Minibinder design against a helix-turn-helix transcriptional regulator

The target is a helix-turn-helix transcriptional regulator from Alphaproteobacteria, or possibly one domain of it.

Target sequence: MAAYKYVGCGLDNVIIKGVAFVVDDHGKKVVQIPNINGLHRAIASSILNRKSGMKGQELRFLRTEMGMTQAEMATLVHRTPLAISRWERGEQPIAGNAEALIRLHAAEQLGIRIEASVQELSAACVPSANKVEIEIDGSNPRNYRPLAMAA

The binder starts as an 81-residue miniprotein with this sequence: MSLFERVLRVARKKARRWQVDMSDEEVEELVRRDLYPRMKRLLADDPNDDDLIRNHPLFPKALAAANGGSGTFYEDDPDDQ

Predicted starting complex, target first:
């Protein structure tokens, strides 16, 4: 089962498993990924259902998927656009109550189900230094899905 | 270099590298009509961050839409880092 590190979305922690490489006219390996919108939705689902806090790059990814400006997101969470920018750059940890609200809003806007109770969601929104990989099952492009969530 | 020109430069480079069947003129129209207005709005507070522009998730989505929803990506292309 081949794995591909998908960096095109601006994240450095996304691995797509079950993809096939082909060789182009110049002898280089390429991967063809159908349904890019579905892939991004699966990435978002992994972030929204993770049991640890999101990283700044993941916040930026979600905001972009929702089509929100930093000012609009700041209004949602009662902060300034500068605070959003600092969170996205990793210069300050994302406030846990803001993250919980952002996850709920993203789930609604993107049509993604959050599996957690409110208490579980609150507990998940704690800043963590640990890197968590986002693994996506790429074997069925009509239904990209997160593979597993590390705690 | 203006934000428009920076977005256009990245879009043309990615279209060629991802083997999107678009002329340079078609890519420019896509940028003018779609990518630039969206990125200008979404980057309003970070307009000079070239890494944000180069790695922006709108590029694969917009270029895949021009290619039937699919993207082509190189396994070992250093420009995608």

The site spans target strands around Y4 and K28 to P34, a loop from Y6 to G10, and a largely helical surface that includes I36, R60 to E72, and R89. None of these binders has been made or tested, and all structures and binding effects are computed. Each mutant is compared with the baseline, the best design up to that point. Substitutions are always in the binder, and target residues are marked as such.

1. P57I/D80R. Binder P57, in helix 4, rests against target C9, F61 and T64, while D80 has no lasting contact. The predicted direction for binding is sharply downward. I57 keeps target F61 and reaches E65 but leaves C9 and T64, and R80 finds no partner. Binder L42 also loses its hydrogen bond to target R63. The branched isoleucine may fit less well than the compact proline ring, though its effect is not isolated.

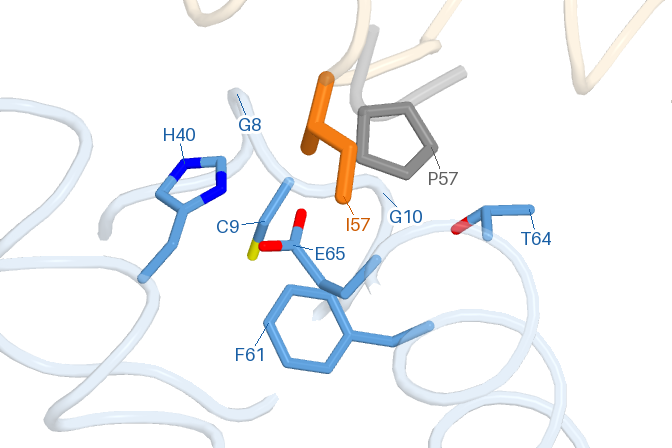
P57I near target C9, F61, T64 and E65, with the old side chain in gray, the new one in orange and target residues in blue. Only one of the repeated predictions is pictured each time, with dashes for its possible hydrogen bonds; the text counts only contacts that most of the models share.

2. Q19H/R41K. Binder Q19 only grazes target D24. R41, in helix 2, hydrogen-bonds to the target G67 backbone, lies against T69 and forms a salt bridge with E72. The mutant is predicted to bind more loosely. H19 remains marginal, and K41 keeps only target T69. Lysine preserves the charge but probably lacks the reach and branched hydrogen-bonding head needed to serve both polar partners.

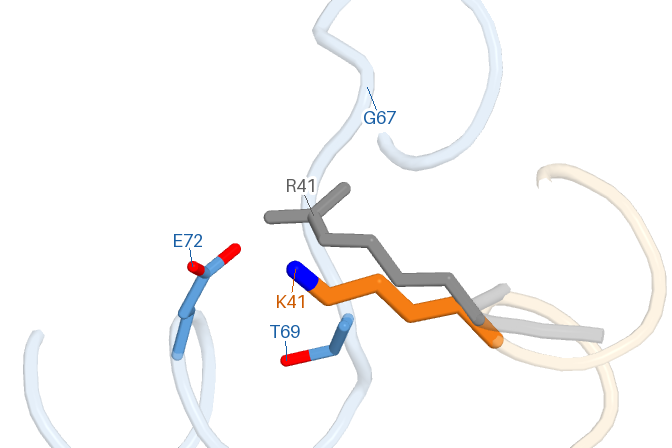
R41K with target G67, T69 and E72.

3. L58M/P60F. In binder helix 4, L58 brushes target T64 and P60 sits against G8. The computed result is a large loss relative to the baseline. M58 makes no lasting contact, while F60 leaves target G8 for Y6 and I36. Binder L42 comes away from target R63, G67 and M68. An aromatic ring may be too large for the space beside G8, shifting the binder.

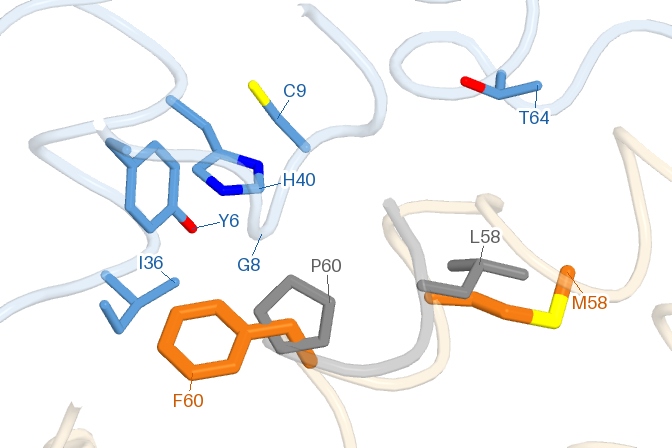
P60F and L58M with target Y6, G8, I36 and T64.

4. G71D. Binder G71, in the strand, pairs with target I33 through the backbone. Affinity is estimated to be close to the baseline's. D71 bonds to target N35 instead, binder F73 takes up pairing with I33, and G69 loses its bonds to N35 and I36. The strand seems to shift register, trading contacts for no net benefit.

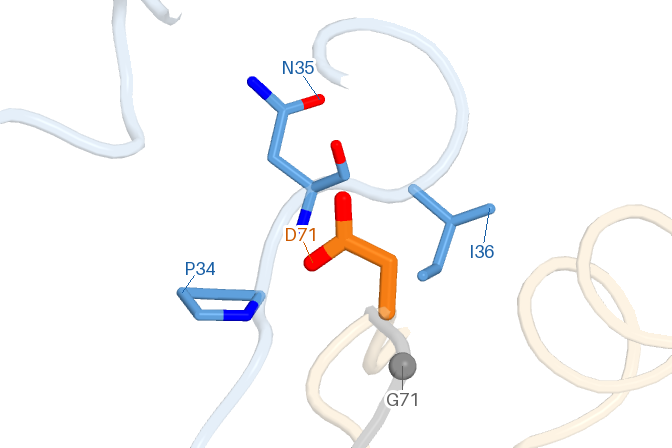
G71D with target P34, N35 and I36, the old binder laid onto the new pose.

5. D45H/G69M. Binder D45 lightly touches target Q70, A71 and P81. G69, in the loop before the strand, makes backbone hydrogen bonds with target N35 and I36. The pair makes predicted binding much weaker. H45 settles against target P81, and M69 keeps the backbone bonds while adding N37. These contacts do not explain the drop, although the loop may need glycine's conformational freedom.

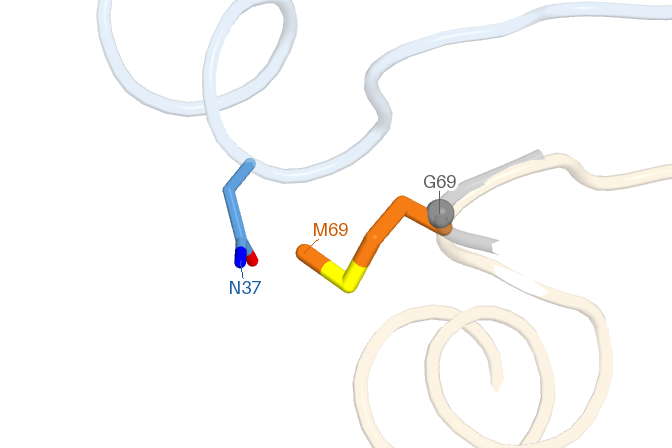
G69M beside target N37.

6. P57Y/E75I. Binder P57 contacts target C9, F61 and T64, while E75 lies against target F21 and K29 and pairs with the K29 backbone. The modelled effect on binding is unfavorable. Both new residues keep the old contacts, with Y57 adding target G10 and I75 adding Y4. As in mutant 1, however, binder L42 loses target R63 and M68. Replacing the proline may reposition the binder enough to outweigh local gains.

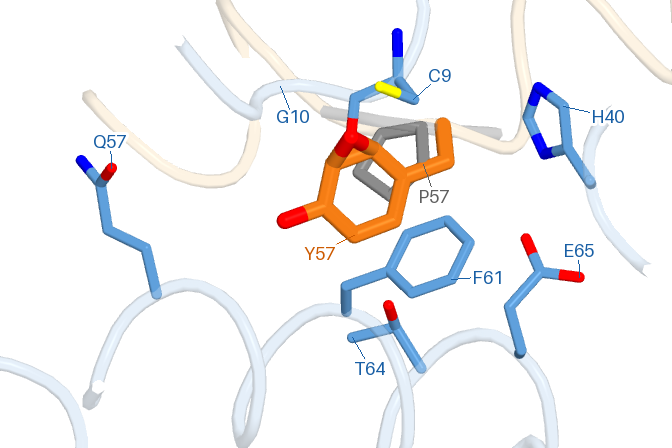
P57Y with target C9, G10, F61 and T64.

7. F73A/D80N. Binder F73 nestles among target Y4, Y6, I33 and I36 and pairs with the V31 backbone, whereas D80 is essentially free. Predicted binding moves neither up nor down. A73 merely grazes target V31, and N80 brushes V7. The contacts do not explain why losing so much hydrophobic packing costs so little.

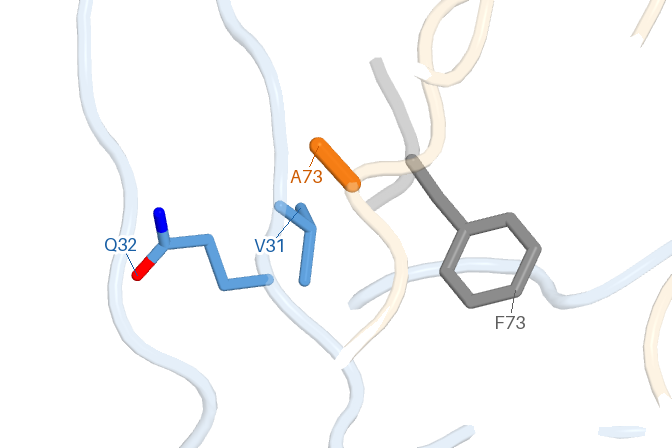
F73A with target V31 and Q32, the old binder laid onto the new pose.

8. D46N. Binder D46, in a loop, hydrogen-bonds to target Q70 and S85 and forms a salt bridge with R89, but also sits near the like-charged E88. The mutant is expected to bind just like the baseline. N46 has only faint contact with target R60, Q70 and R89. Relief from repulsion may offset the lost bonds.

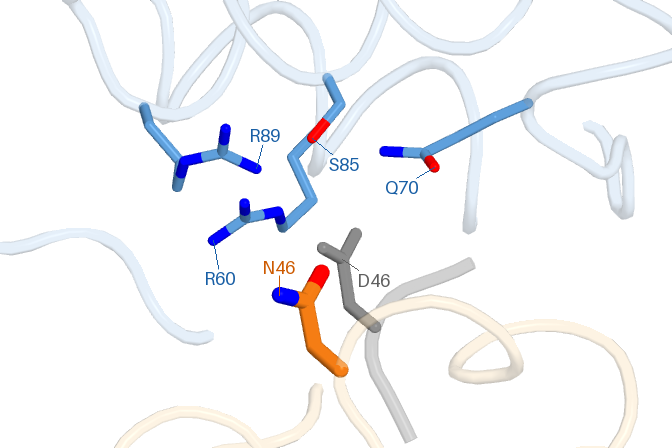
D46N with target R60, Q70, S85 and R89.

9. A62H. Binder A62, in helix 4, has no regular partner on the target. The computed result is parity with the baseline. H62 has none either, suggesting that this position lies outside the interface.

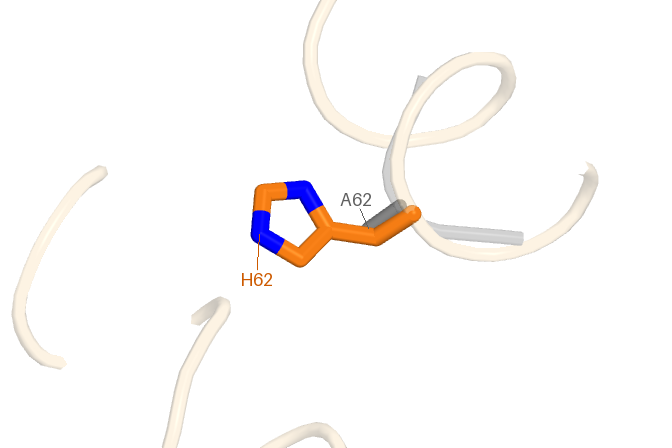
A62H, with no target residue close enough to be drawn.

10. T72S/E75L. Binder T72 leans on target V30, and E75 on F21 and K29. Estimated affinity stays near the baseline's. S72 only skims the target strand, while L75 trades target F21 for Y4 and V31 and keeps the K29 backbone pairing. That pairing may matter more than the side chain.

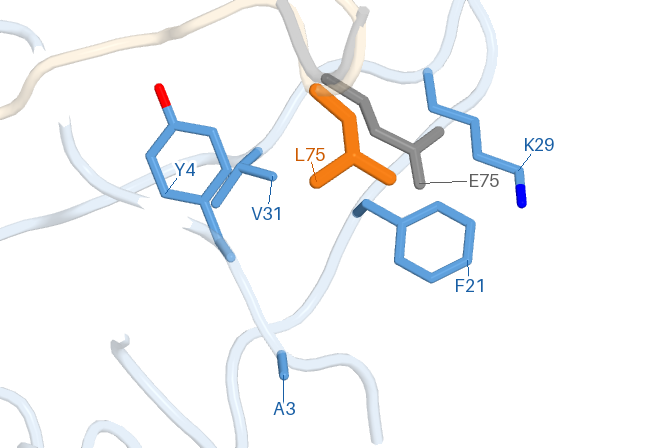
E75L with target Y4, F21, K29 and V31.

11. P57A/G69K. Binder P57 meets target C9, F61 and T64, and G69 bonds to the N35 and I36 backbone. Together the substitutions weaken predicted binding. A57 loses target T64, K69 holds no lasting contact, and binder L42 again leaves target R63 and M68. Either substitution could be responsible, and both remove a residue with distinctive backbone geometry.

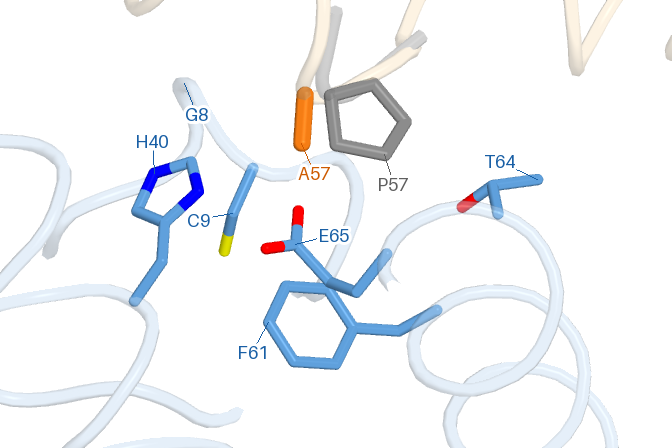
P57A with target C9, F61, T64 and E65.

12. V7I/P60A. Binder V7, in helix 1, does not engage the target, and P60 sits against target G8. The predicted effect is favorable, and this mutant becomes the baseline. I7 remains off the interface and A60 keeps target G8, while binder H56 loosens from target T64. The contacts do not explain the gain. Alanine may suit helix 4 while still fitting beside G8, or I7 may help the binder's own packing.

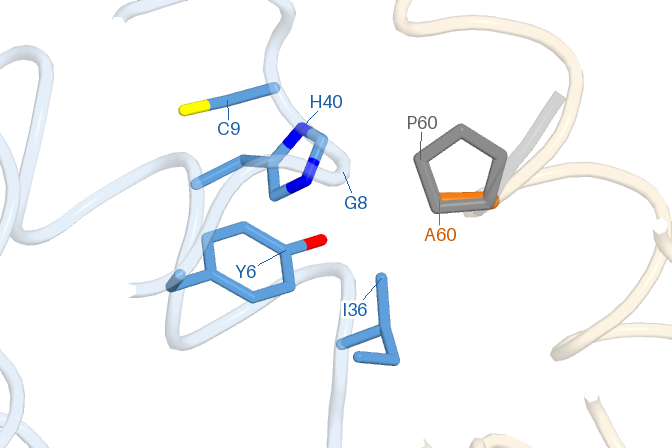
P60A with target Y6, G8, C9 and I36.

13. H56M. In the baseline, binder H56, in the loop before helix 4, only brushes target G8 and T64. Computed binding moves upward, and H56M is carried forward. M56 packs against target T64, as binder L42 now does too, and binder D49 gains a salt bridge with target R60. Flexible, nonpolar methionine probably covers the threonine better than histidine does.

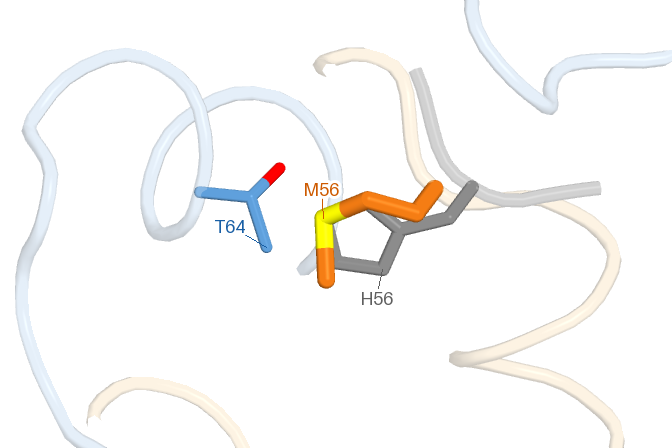
H56M beside target T64.

14. M56I/A64Q. Binder M56 touches target T64, and A64, in helix 4, touches target I36. The mutant is predicted to bind more loosely, so the baseline stays. I56 keeps target T64. Q64 hydrogen-bonds to the backbone of target I33, N35 and I36, while binder G69 loses its bonds to N35 and I36. Glutamine appears to displace an existing interaction, though isoleucine may share the cost.

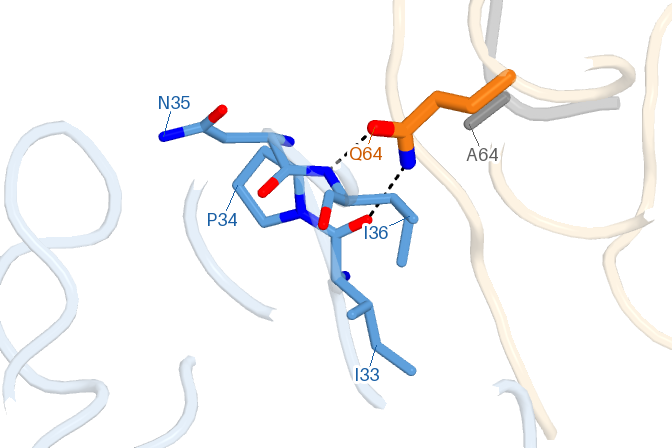
A64Q with target I33, P34, N35 and I36.

15. A60L/F73V. Binder A60 rests against target G8, and F73 against Y4, Y6, I33 and I36. The modelled result is a large loss. L60 adds target Y6, while V73 keeps only Y4 and the V31 backbone pairing. Since mutant 7 tolerates an even smaller residue at 73, and mutant 3 also suffers with bulk at 60, leucine is the likelier cause.

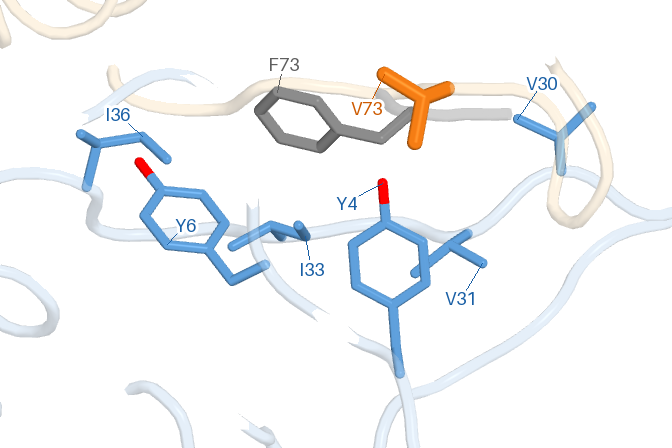
F73V with target Y4, Y6, V31, I33 and I36.

16. R41A/G69A. Binder R41 engages target G67, T69 and E72, and G69 bonds to the N35 and I36 backbone. Affinity is estimated to be far lower than the baseline's. A41 only grazes target T69, and A69 only N35. Polar anchors disappear in separate parts of the interface, and both losses plausibly contribute.

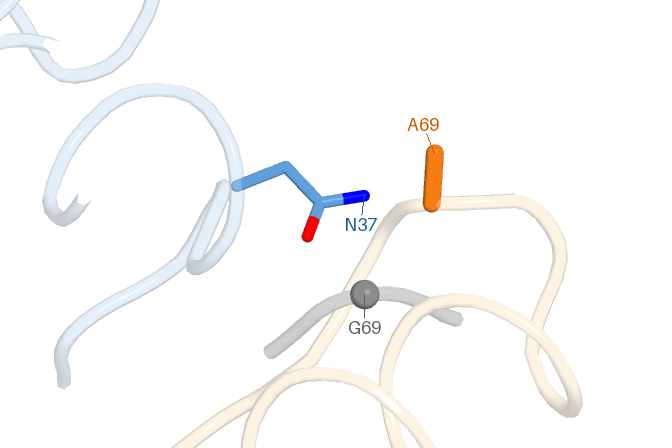
G69A near target N37.

17. L52A/G71L. Binder L52, in helix 3, lies against target R60, and G71 pairs with the I33 backbone. The substitutions make predicted binding stronger, and the mutant becomes the baseline. A52 still touches target R60, and binder L42 regains its hydrogen bond to R63. L71 keeps the strand pairing and covers target I36, which binder F73 gives up. Unlike aspartate, leucine offers nonpolar packing without changing register, a plausible benefit that cannot be separated from L52A.

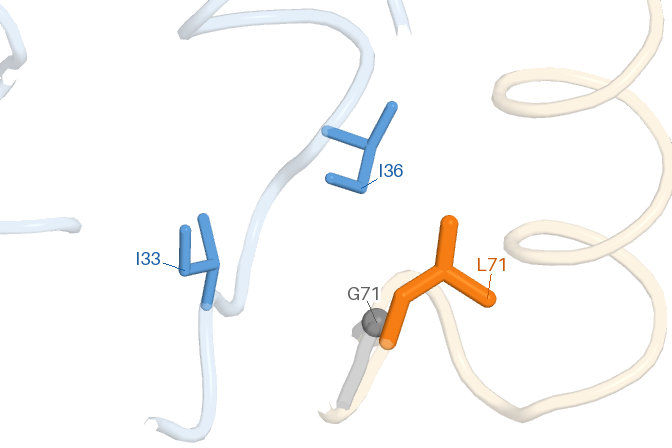
G71L with target I33 and I36.

The best design overall carries V7I/L52A/H56M/P60A/G71L. It is predicted to bind far better than the starting design, with a confidently modelled interface.

Final sequence: MSLFERILRVARKKARRWQVDMSDEEVEELVRRDLYPRMKRLLADDPNDDDAIRNMPLFAKALAAANGGSLTFYEDDPDDQ

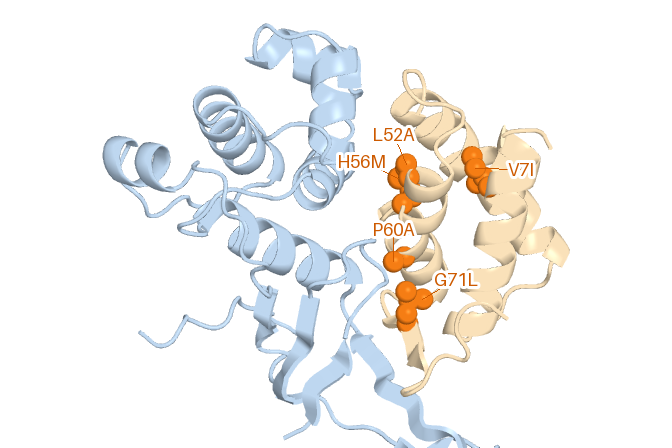
The whole final complex, with the target in pale blue, the binder in pale orange and side chains that differ from the start as orange spheres.

Along the target's strand, the predictions favor backbone pairing from K29 to I36, supplied by binder positions 69, 71, 73 and 75. They favor glycine at 69 and leucine at 71, against target I36. Side chains at 72, 73 and 75 appear more tolerant, as do 46 and 62 elsewhere.

On the helical surface, they favor arginine at binder 41 for target G67 and E72, methionine at 56 over target T64, and proline at 57 against target C9, F61 and T64. Small residues suit binder 60 and 64, beside target G8 and I36. Binder L42, the D49 and D51 salt bridges to target R60, and the K61 salt bridge to target E65 complete the modelled interface but are never varied.

The predictions argue against bulk at 60 and against replacing R41, P57 or G69, although all of that evidence comes from paired substitutions. Extra contacts alone are a poor guide, especially when they displace existing backbone hydrogen bonds.